User: The target is glucosamine 6-phosphate N-acetyltransferase from Pentapetalae.

Target sequence: MATEPSFQVRKLQLSDKGKGFIELMRQLSVGDPISDEDFVQRFQELSSHGDDDLICVIEDERQSKIIATGCVFVEKKLLRNCGKVGHIEDVVVDSSARLGMKIVEFLADHARYRGCYKVILDCSSENKAFYERCGFREKEIQMVQYFV

Starting antibody Fv, numbered sequentially along each chain: VH: DVQLQESGPSLVKPSQTLSLTCSVTGDSFGSYSWSWIRKFPGNRLEYMGYVTALDYTLYNPSLKSRISITRDTSKNQYYLDLNSVTTEDTATYYCANLRLQYWGQGTLVTVSA VL: DIVLTQSPATLSVTPGNSVSLSCRASQSIDEALHWYQQKSHESPRLLIKYADELESGIPSRFRGRGRGTRFRLSINSVETEDFGMYFCQQDIAQLATFGGGTKLEIK

Expert: All structures and binding changes here are computed predictions, not laboratory measurements.

User: I'm thinking about heavy L98W + R99H for the first candidate. Worth it?

Expert: Probably not; binding is predicted to fall sharply. In CDR-H3, L98 rests against target D109 and R112, while R99 lies along target E105 and forms a salt bridge with D109. The candidate has no reliable pose, so its contacts are unknown. Mostly uncharged histidine may be a poor partner for that acidic patch, but the edits can't be judged separately. The starting antibody remains the working design.

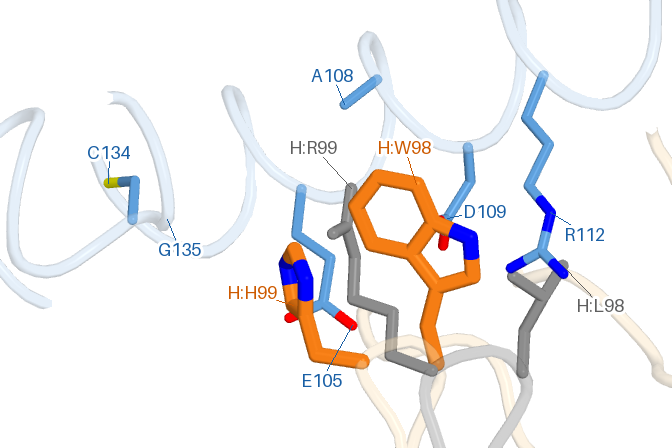
Heavy L98W + R99H near target E105, D109 and R112, with old side chains gray, new ones orange and target residues blue. Throughout, dashed lines are the polar contacts of just the one model drawn; the text follows the consensus of the predictions, so the two can differ.

User: Is light A93G a neutral change as far as binding goes?

Expert: No, it's predicted to be beneficial. In CDR-L3, the A93 backbone hydrogen-bonds to target R112, whereas G93 only grazes that residue. The contacts don't explain the gain, though glycine's flexibility might let the loop settle more comfortably. The edit enters the working design.

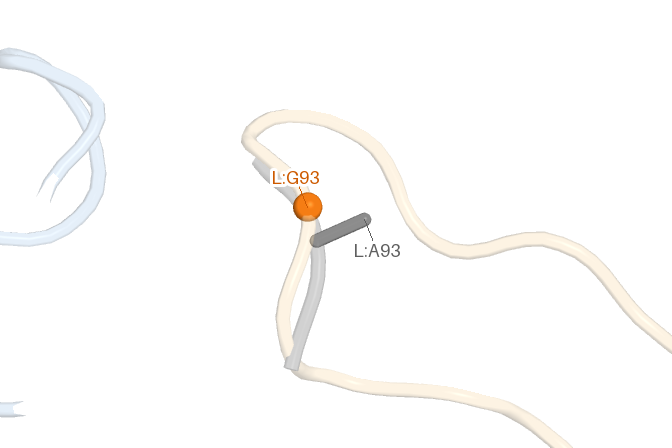
Light A93G, with no target residue close enough to be drawn.

User: Quick sanity check on heavy S31F + Y32F: gain, loss, or wash?

Expert: A predicted gain. In CDR-H1, S31 packs only against target K102, but F31 reaches F7, Q8, V9 and I58 as well. Heavy Y32 hardly meets K102, while F32 settles against target E105. Heavy S28 also gains a hydrogen bond to K102. A phenyl ring plausibly suits the largely nonpolar pocket around position 31, though this comparison can't divide the credit. Both edits carry forward.

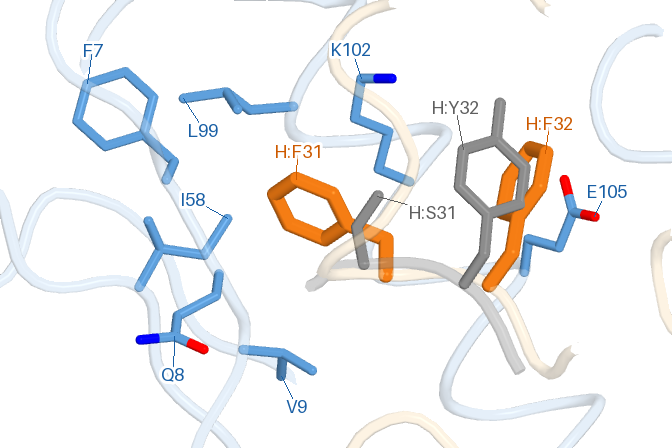
Heavy S31F + Y32F with target F7, Q8, V9, I58, L99, K102 and E105.

User: Heavy Y56Q: keep or toss, binding-wise?

Expert: Either. Predicted binding is about the same. In CDR-H2, Y56 hydrogen-bonds to target K11 and D51 and packs against D51 and Y113. Glutamine gives up K11 but preserves the D51 bond and the Y113 contact, so the aromatic ring seems dispensable. The working design keeps Y56.

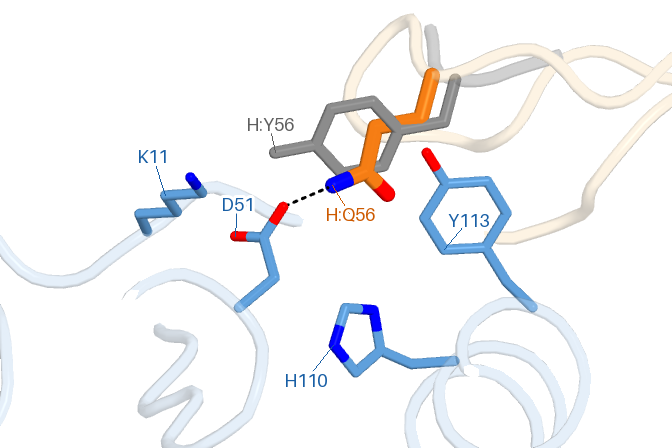
Heavy Y56Q with target K11, D51, H110 and Y113.

User: Imagine a candidate that differs from the working design only by heavy F32K + Y56W. How would its affinity compare?

Expert: Lower predicted affinity. K32 replaces packing against target E105 with a salt bridge, while heavy R99 loses its own packing there. W56 spreads over target K11, D51, H110 and Y113 but lacks tyrosine's hydrogen bonds. Lysine may compete with R99, or the lost bonds may outweigh the added surface. Neither edit is kept.

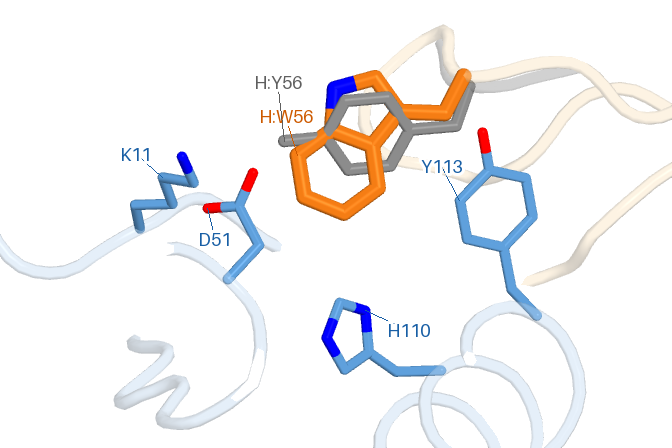
Heavy Y56W with target K11, D51, H110 and Y113.

User: If heavy A53P + Y56Q were adopted, would it be worth keeping for binding purposes?

Expert: Yes, predicted binding improves. In CDR-H2, A53 touches target F106, and P53 extends that contact to V9. Q56 again holds target D51 and Y113. Since Y56Q alone is neutral, proline is the likelier source of the gain: its compact ring suits these hydrophobic neighbors and may stiffen the loop. Both edits join the working design.

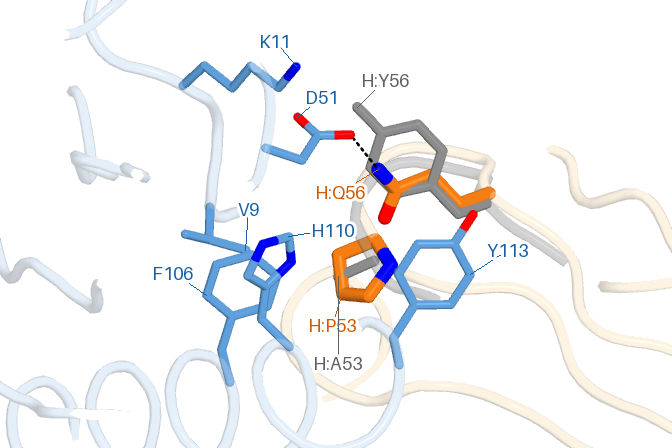
Heavy A53P + Y56Q with target V9, K11, D51, F106, H110 and Y113.

User: I'm considering heavy G30Y + Q56L. Worth it?

Expert: Probably not; a drop in binding is predicted. G30 in CDR-H1 makes a backbone-to-backbone hydrogen bond with target V9, which Y30 exchanges for packing against Q8. L56 still meets target Y113, but its nonpolar side chain can't hydrogen-bond to D51. Heavy D27 also loses its backbone bond to target K102. Either edit could be responsible, and both are dropped.

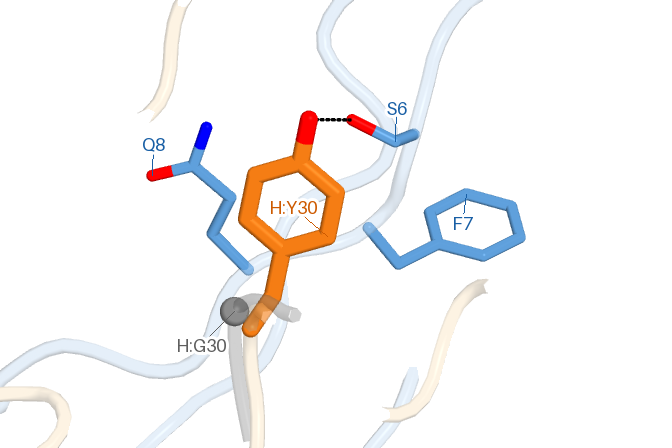
Heavy G30Y with target S6, F7 and Q8.

User: Is heavy L98Y + light E53D neutral for binding?

Expert: Yes, neutral in the predictions. Heavy Y98 retains leucine's packing against target D109 and R112 and adds a hydrogen bond to R112. In CDR-L2, light E53 forms a salt bridge with target R137, while the shorter D53 finds no stable partner. The effects could cancel, or both could be small. The working design stays as it is.

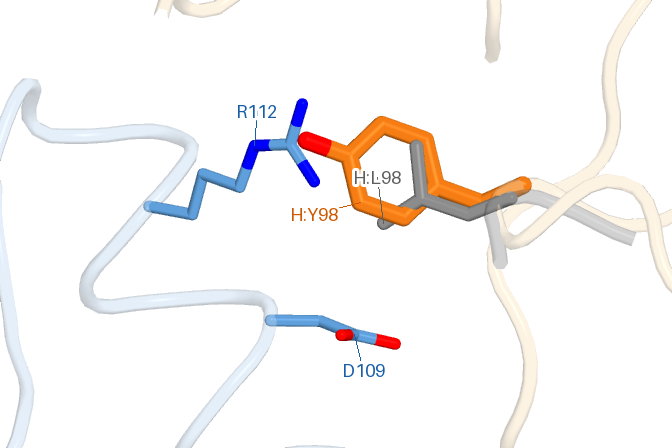
Heavy L98Y with target D109 and R112.

User: Quick check on heavy G30D + T57M: gain, loss, or wash?

Expert: A predicted loss. D30 hydrogen-bonds to target S6 and leans on Q8, but glycine's backbone bond to V9 is gone. Heavy D27, F31 and F32 lose contacts too. Position 57 in CDR-H2 only brushes target Y113 with either side chain, so I suspect the disturbed CDR-H1, although neither edit is isolated. Neither carries forward.

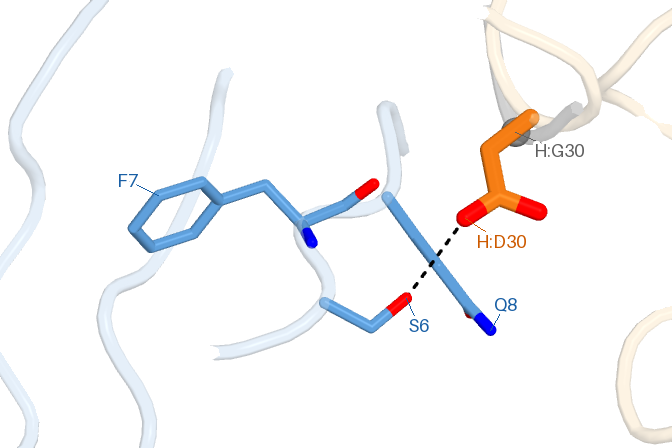
Heavy G30D with target S6, F7 and Q8.

User: For binding, keep or toss heavy G30N + Q56I?

Expert: Toss; modelled binding worsens. N30 hydrogen-bonds to target S6 and the F7 backbone and rests on Q8, yet it too forfeits the V9 bond. I56 keeps target Y113 and loses D51. Every replacement of G30 breaks the backbone pairing, suggesting glycine allows the necessary shape or close approach, though each comes with another edit.

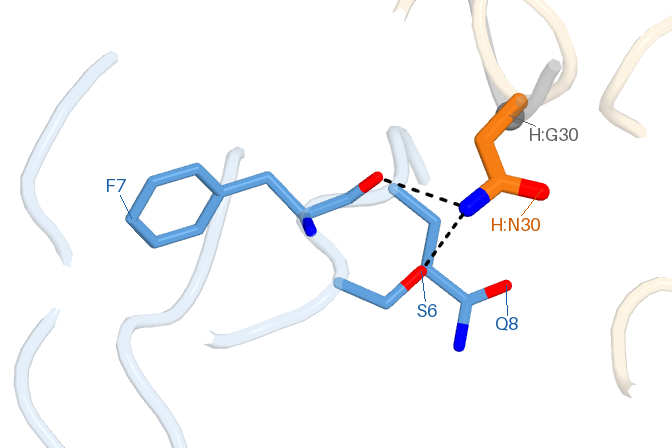
Heavy G30N with target S6, F7 and Q8.

User: Suppose the working design changes only by heavy L98Y. How would affinity compare?

Expert: Predicted affinity is roughly unchanged. Tyrosine covers target D109 and R112 as leucine does, and again hydrogen-bonds to R112. The site evidently has room for a ring, but the extra bond may merely replace bonds to water. L98 stays.

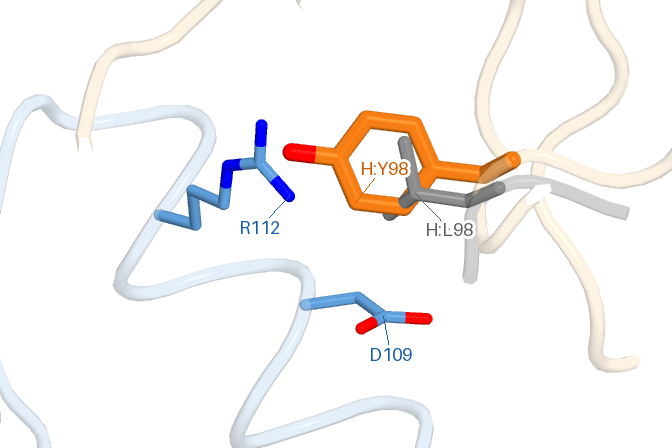
Heavy L98Y beside target D109 and R112.

User: If light E53D were adopted alone, would it be worth keeping?

Expert: Not especially; predicted binding barely changes. Aspartate, a carbon shorter than glutamate, loses the salt bridge to target R137 and makes no lasting contact. That bridge apparently contributes little, as is common for charge pairs exposed to water. The working design retains light E53.

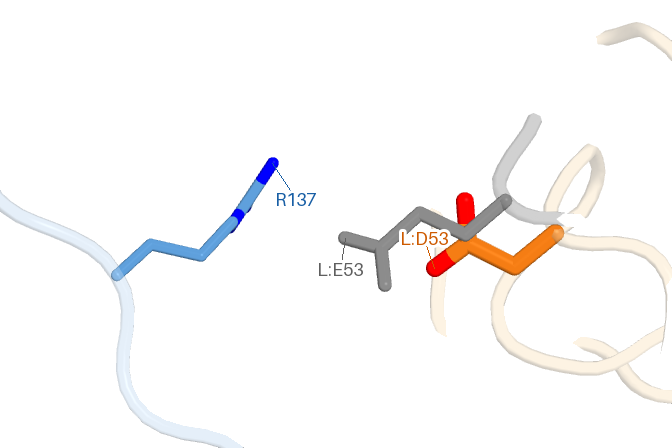
Light E53D with target R137.

User: What about reverting with heavy F31S? Worth it?

Expert: Probably not; binding is expected to weaken. In the working design, F31 nestles among target F7, Q8, V9, I58, L99 and K102, whereas serine reaches only K102. Heavy F32 also slips off target E105, and heavy P53 off V9. This single edit shows that F31 matters to the prediction, probably by filling the pocket and steadying its neighbors. F31 stays.

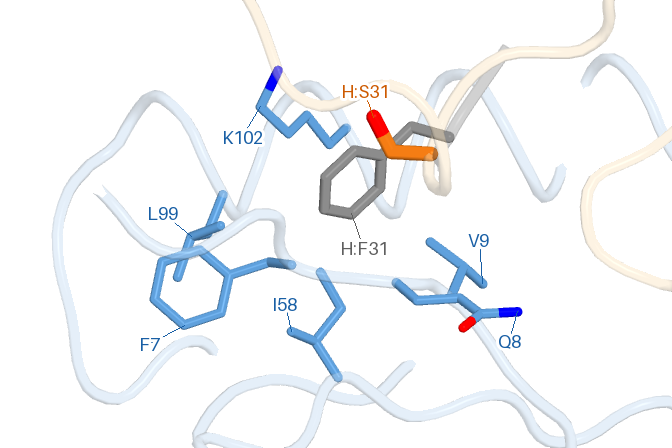
Heavy F31S with target F7, Q8, V9, I58, L99 and K102.

User: Would heavy S28E + F31S be a neutral change?

Expert: No, it's predicted to be strongly detrimental. S28 in CDR-H1 only skims target K102 in the working design. E28 forms a salt bridge with it, but heavy D27 loses its own. S31 hydrogen-bonds to the target backbone at F7 and V9, while heavy G30 loses its V9 bond. The fall exceeds that of F31S alone, so glutamate probably adds harm, perhaps by drawing K102 away from D27. Both edits are discarded.

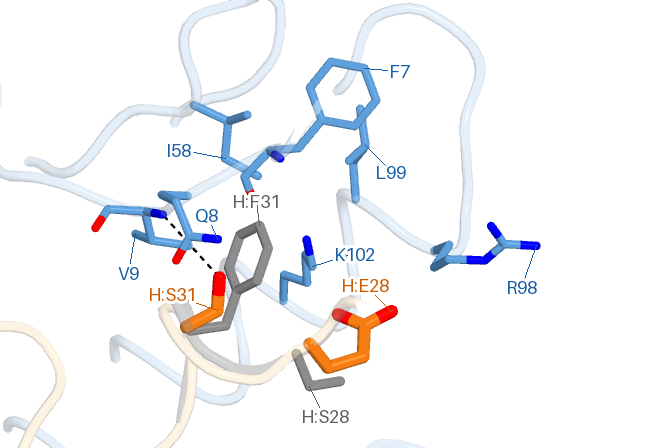
Heavy S28E + F31S with target F7, Q8, V9, I58, R98, L99 and K102.

User: Sanity check on heavy S28N + F31W: gain, loss, or wash?

Expert: A large predicted loss. N28 swaps serine's faint touch on target K102 for equally faint ones on S6, F7 and R98. W31 still packs against target F7, I58, L99 and K102 and hydrogen-bonds to the F7 backbone, but no longer packs against Q8 or V9. The bond from heavy G30 to V9 also disappears. Tryptophan may be too bulky for the loop to seat properly, though N28 could share the blame. The working design is unchanged.

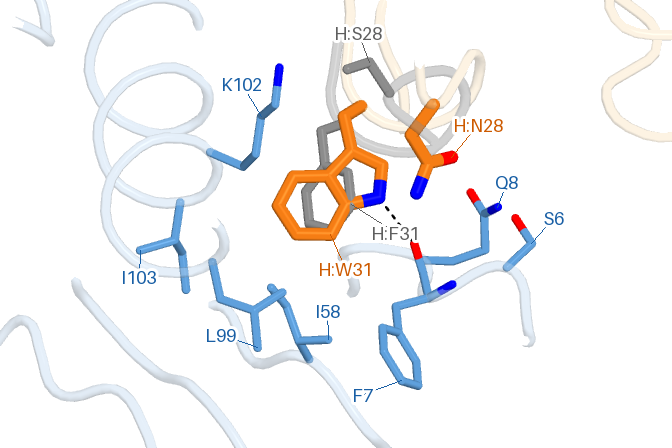
Heavy S28N + F31W with target S6, F7, Q8, I58, L99, K102 and I103.

User: Heavy P53Y + Q56Y: keep or toss?

Expert: Toss; predicted binding is far worse. Y53 keeps proline's contacts with target V9 and F106 and adds packing and a hydrogen bond at Q8. Y56, like glutamine, holds target D51 and Y113. However, heavy G30 loses its bond to V9, and heavy D27 its grip on K102. Tyrosine and glutamine perform alike at 56 in the earlier comparison, so the likelier cause is Y53 displacing the adjacent CDR-H1.

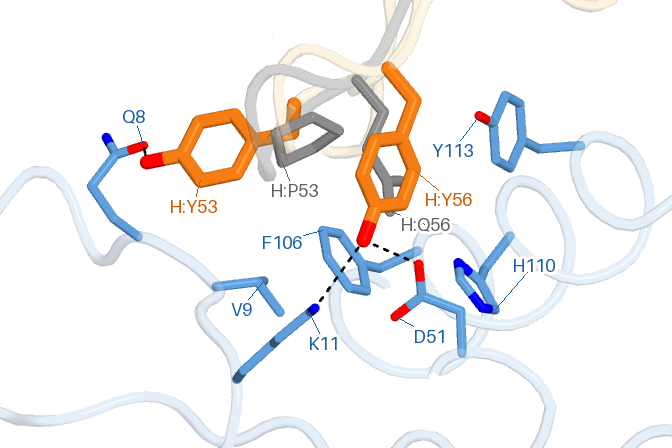
Heavy P53Y + Q56Y with target Q8, V9, K11, D51, F106, H110 and Y113.

User: Picture the working design with heavy S28T + P53K. How would its affinity compare?

Expert: Much lower predicted affinity. S28 has only its glancing contact with target K102, while P53 sits against V9 and F106. No dependable pose emerges for the candidate, so the new contacts can't be described. A long, charged lysine seems ill suited to that hydrophobic spot, but threonine's part is unresolved. Neither edit is adopted.

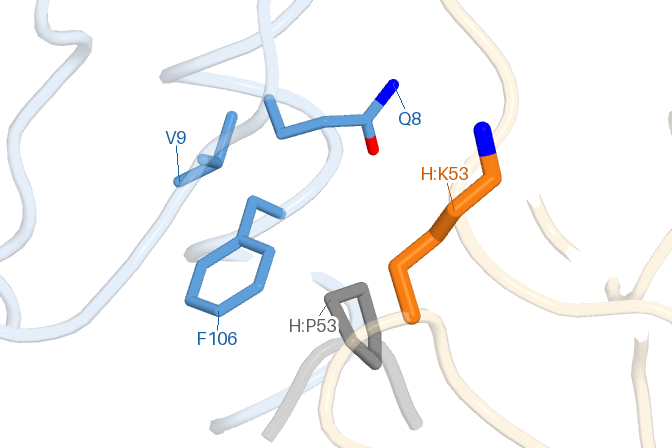
Heavy P53K with target Q8, V9 and F106.

User: Which design comes out best, and what does this target want from a binder?

Expert: The best is the working design with light A93G and heavy S31F + Y32F + A53P + Y56Q. Its predicted binding is far better than the start's, and its interface is modelled with confidence.

Final sequence: VH: DVQLQESGPSLVKPSQTLSLTCSVTGDSFGFFSWSWIRKFPGNRLEYMGYVTPLDQTLYNPSLKSRISITRDTSKNQYYLDLNSVTTEDTATYYCANLRLQYWGQGTLVTVSA VL: DIVLTQSPATLSVTPGNSVSLSCRASQSIDEALHWYQQKSHESPRLLIKYADELESGIPSRFRGRGRGTRFRLSINSVETEDFGMYFCQQDIGQLATFGGGTKLEIK

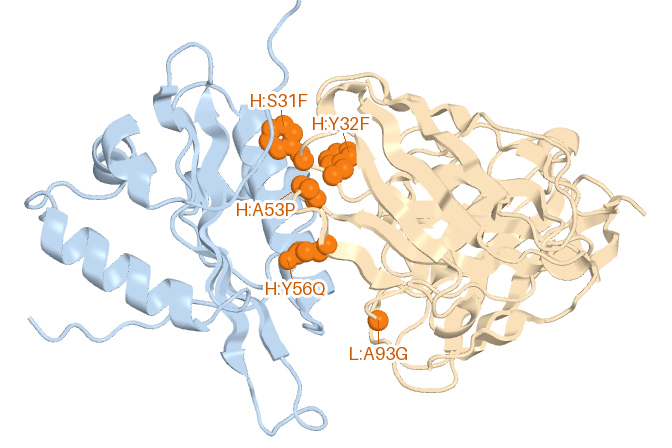
The whole final complex, with the target pale blue, the binder pale orange and side chains that differ from the start as orange spheres.

The predictions favor a close fit to the nonpolar surface around target F7, V9, I58, L99 and F106. That means phenylalanine at heavy 31, compact proline at heavy 53, and glycine at heavy 30, whose backbone pairs with V9. Heavy F32 rests on target E105, and heavy L54 packs against target R10, K11, L54 and F106.

Complementary charges surround this core in the model: heavy D27 meets target R98 and K102, heavy R99 meets E105 and D109, light D30 meets R80, and light D91 meets R112. Target Y113 is held by heavy Y50, T52 and Q56 and light Q94. At heavy 56, the predictions favor glutamine or tyrosine, which can hydrogen-bond to target D51, and at light 93 they favor glycine. Heavy 98 tolerates leucine or tyrosine, and light 53 either acidic residue.

They disfavor serine at heavy 31. On the less certain evidence of paired edits, they also argue against tryptophan there, bulky or charged residues at heavy 53, and replacing heavy S28, G30 or R99. Above all, avoid new contacts that come at the cost of CDR-H1's predicted hold on target V9 and K102.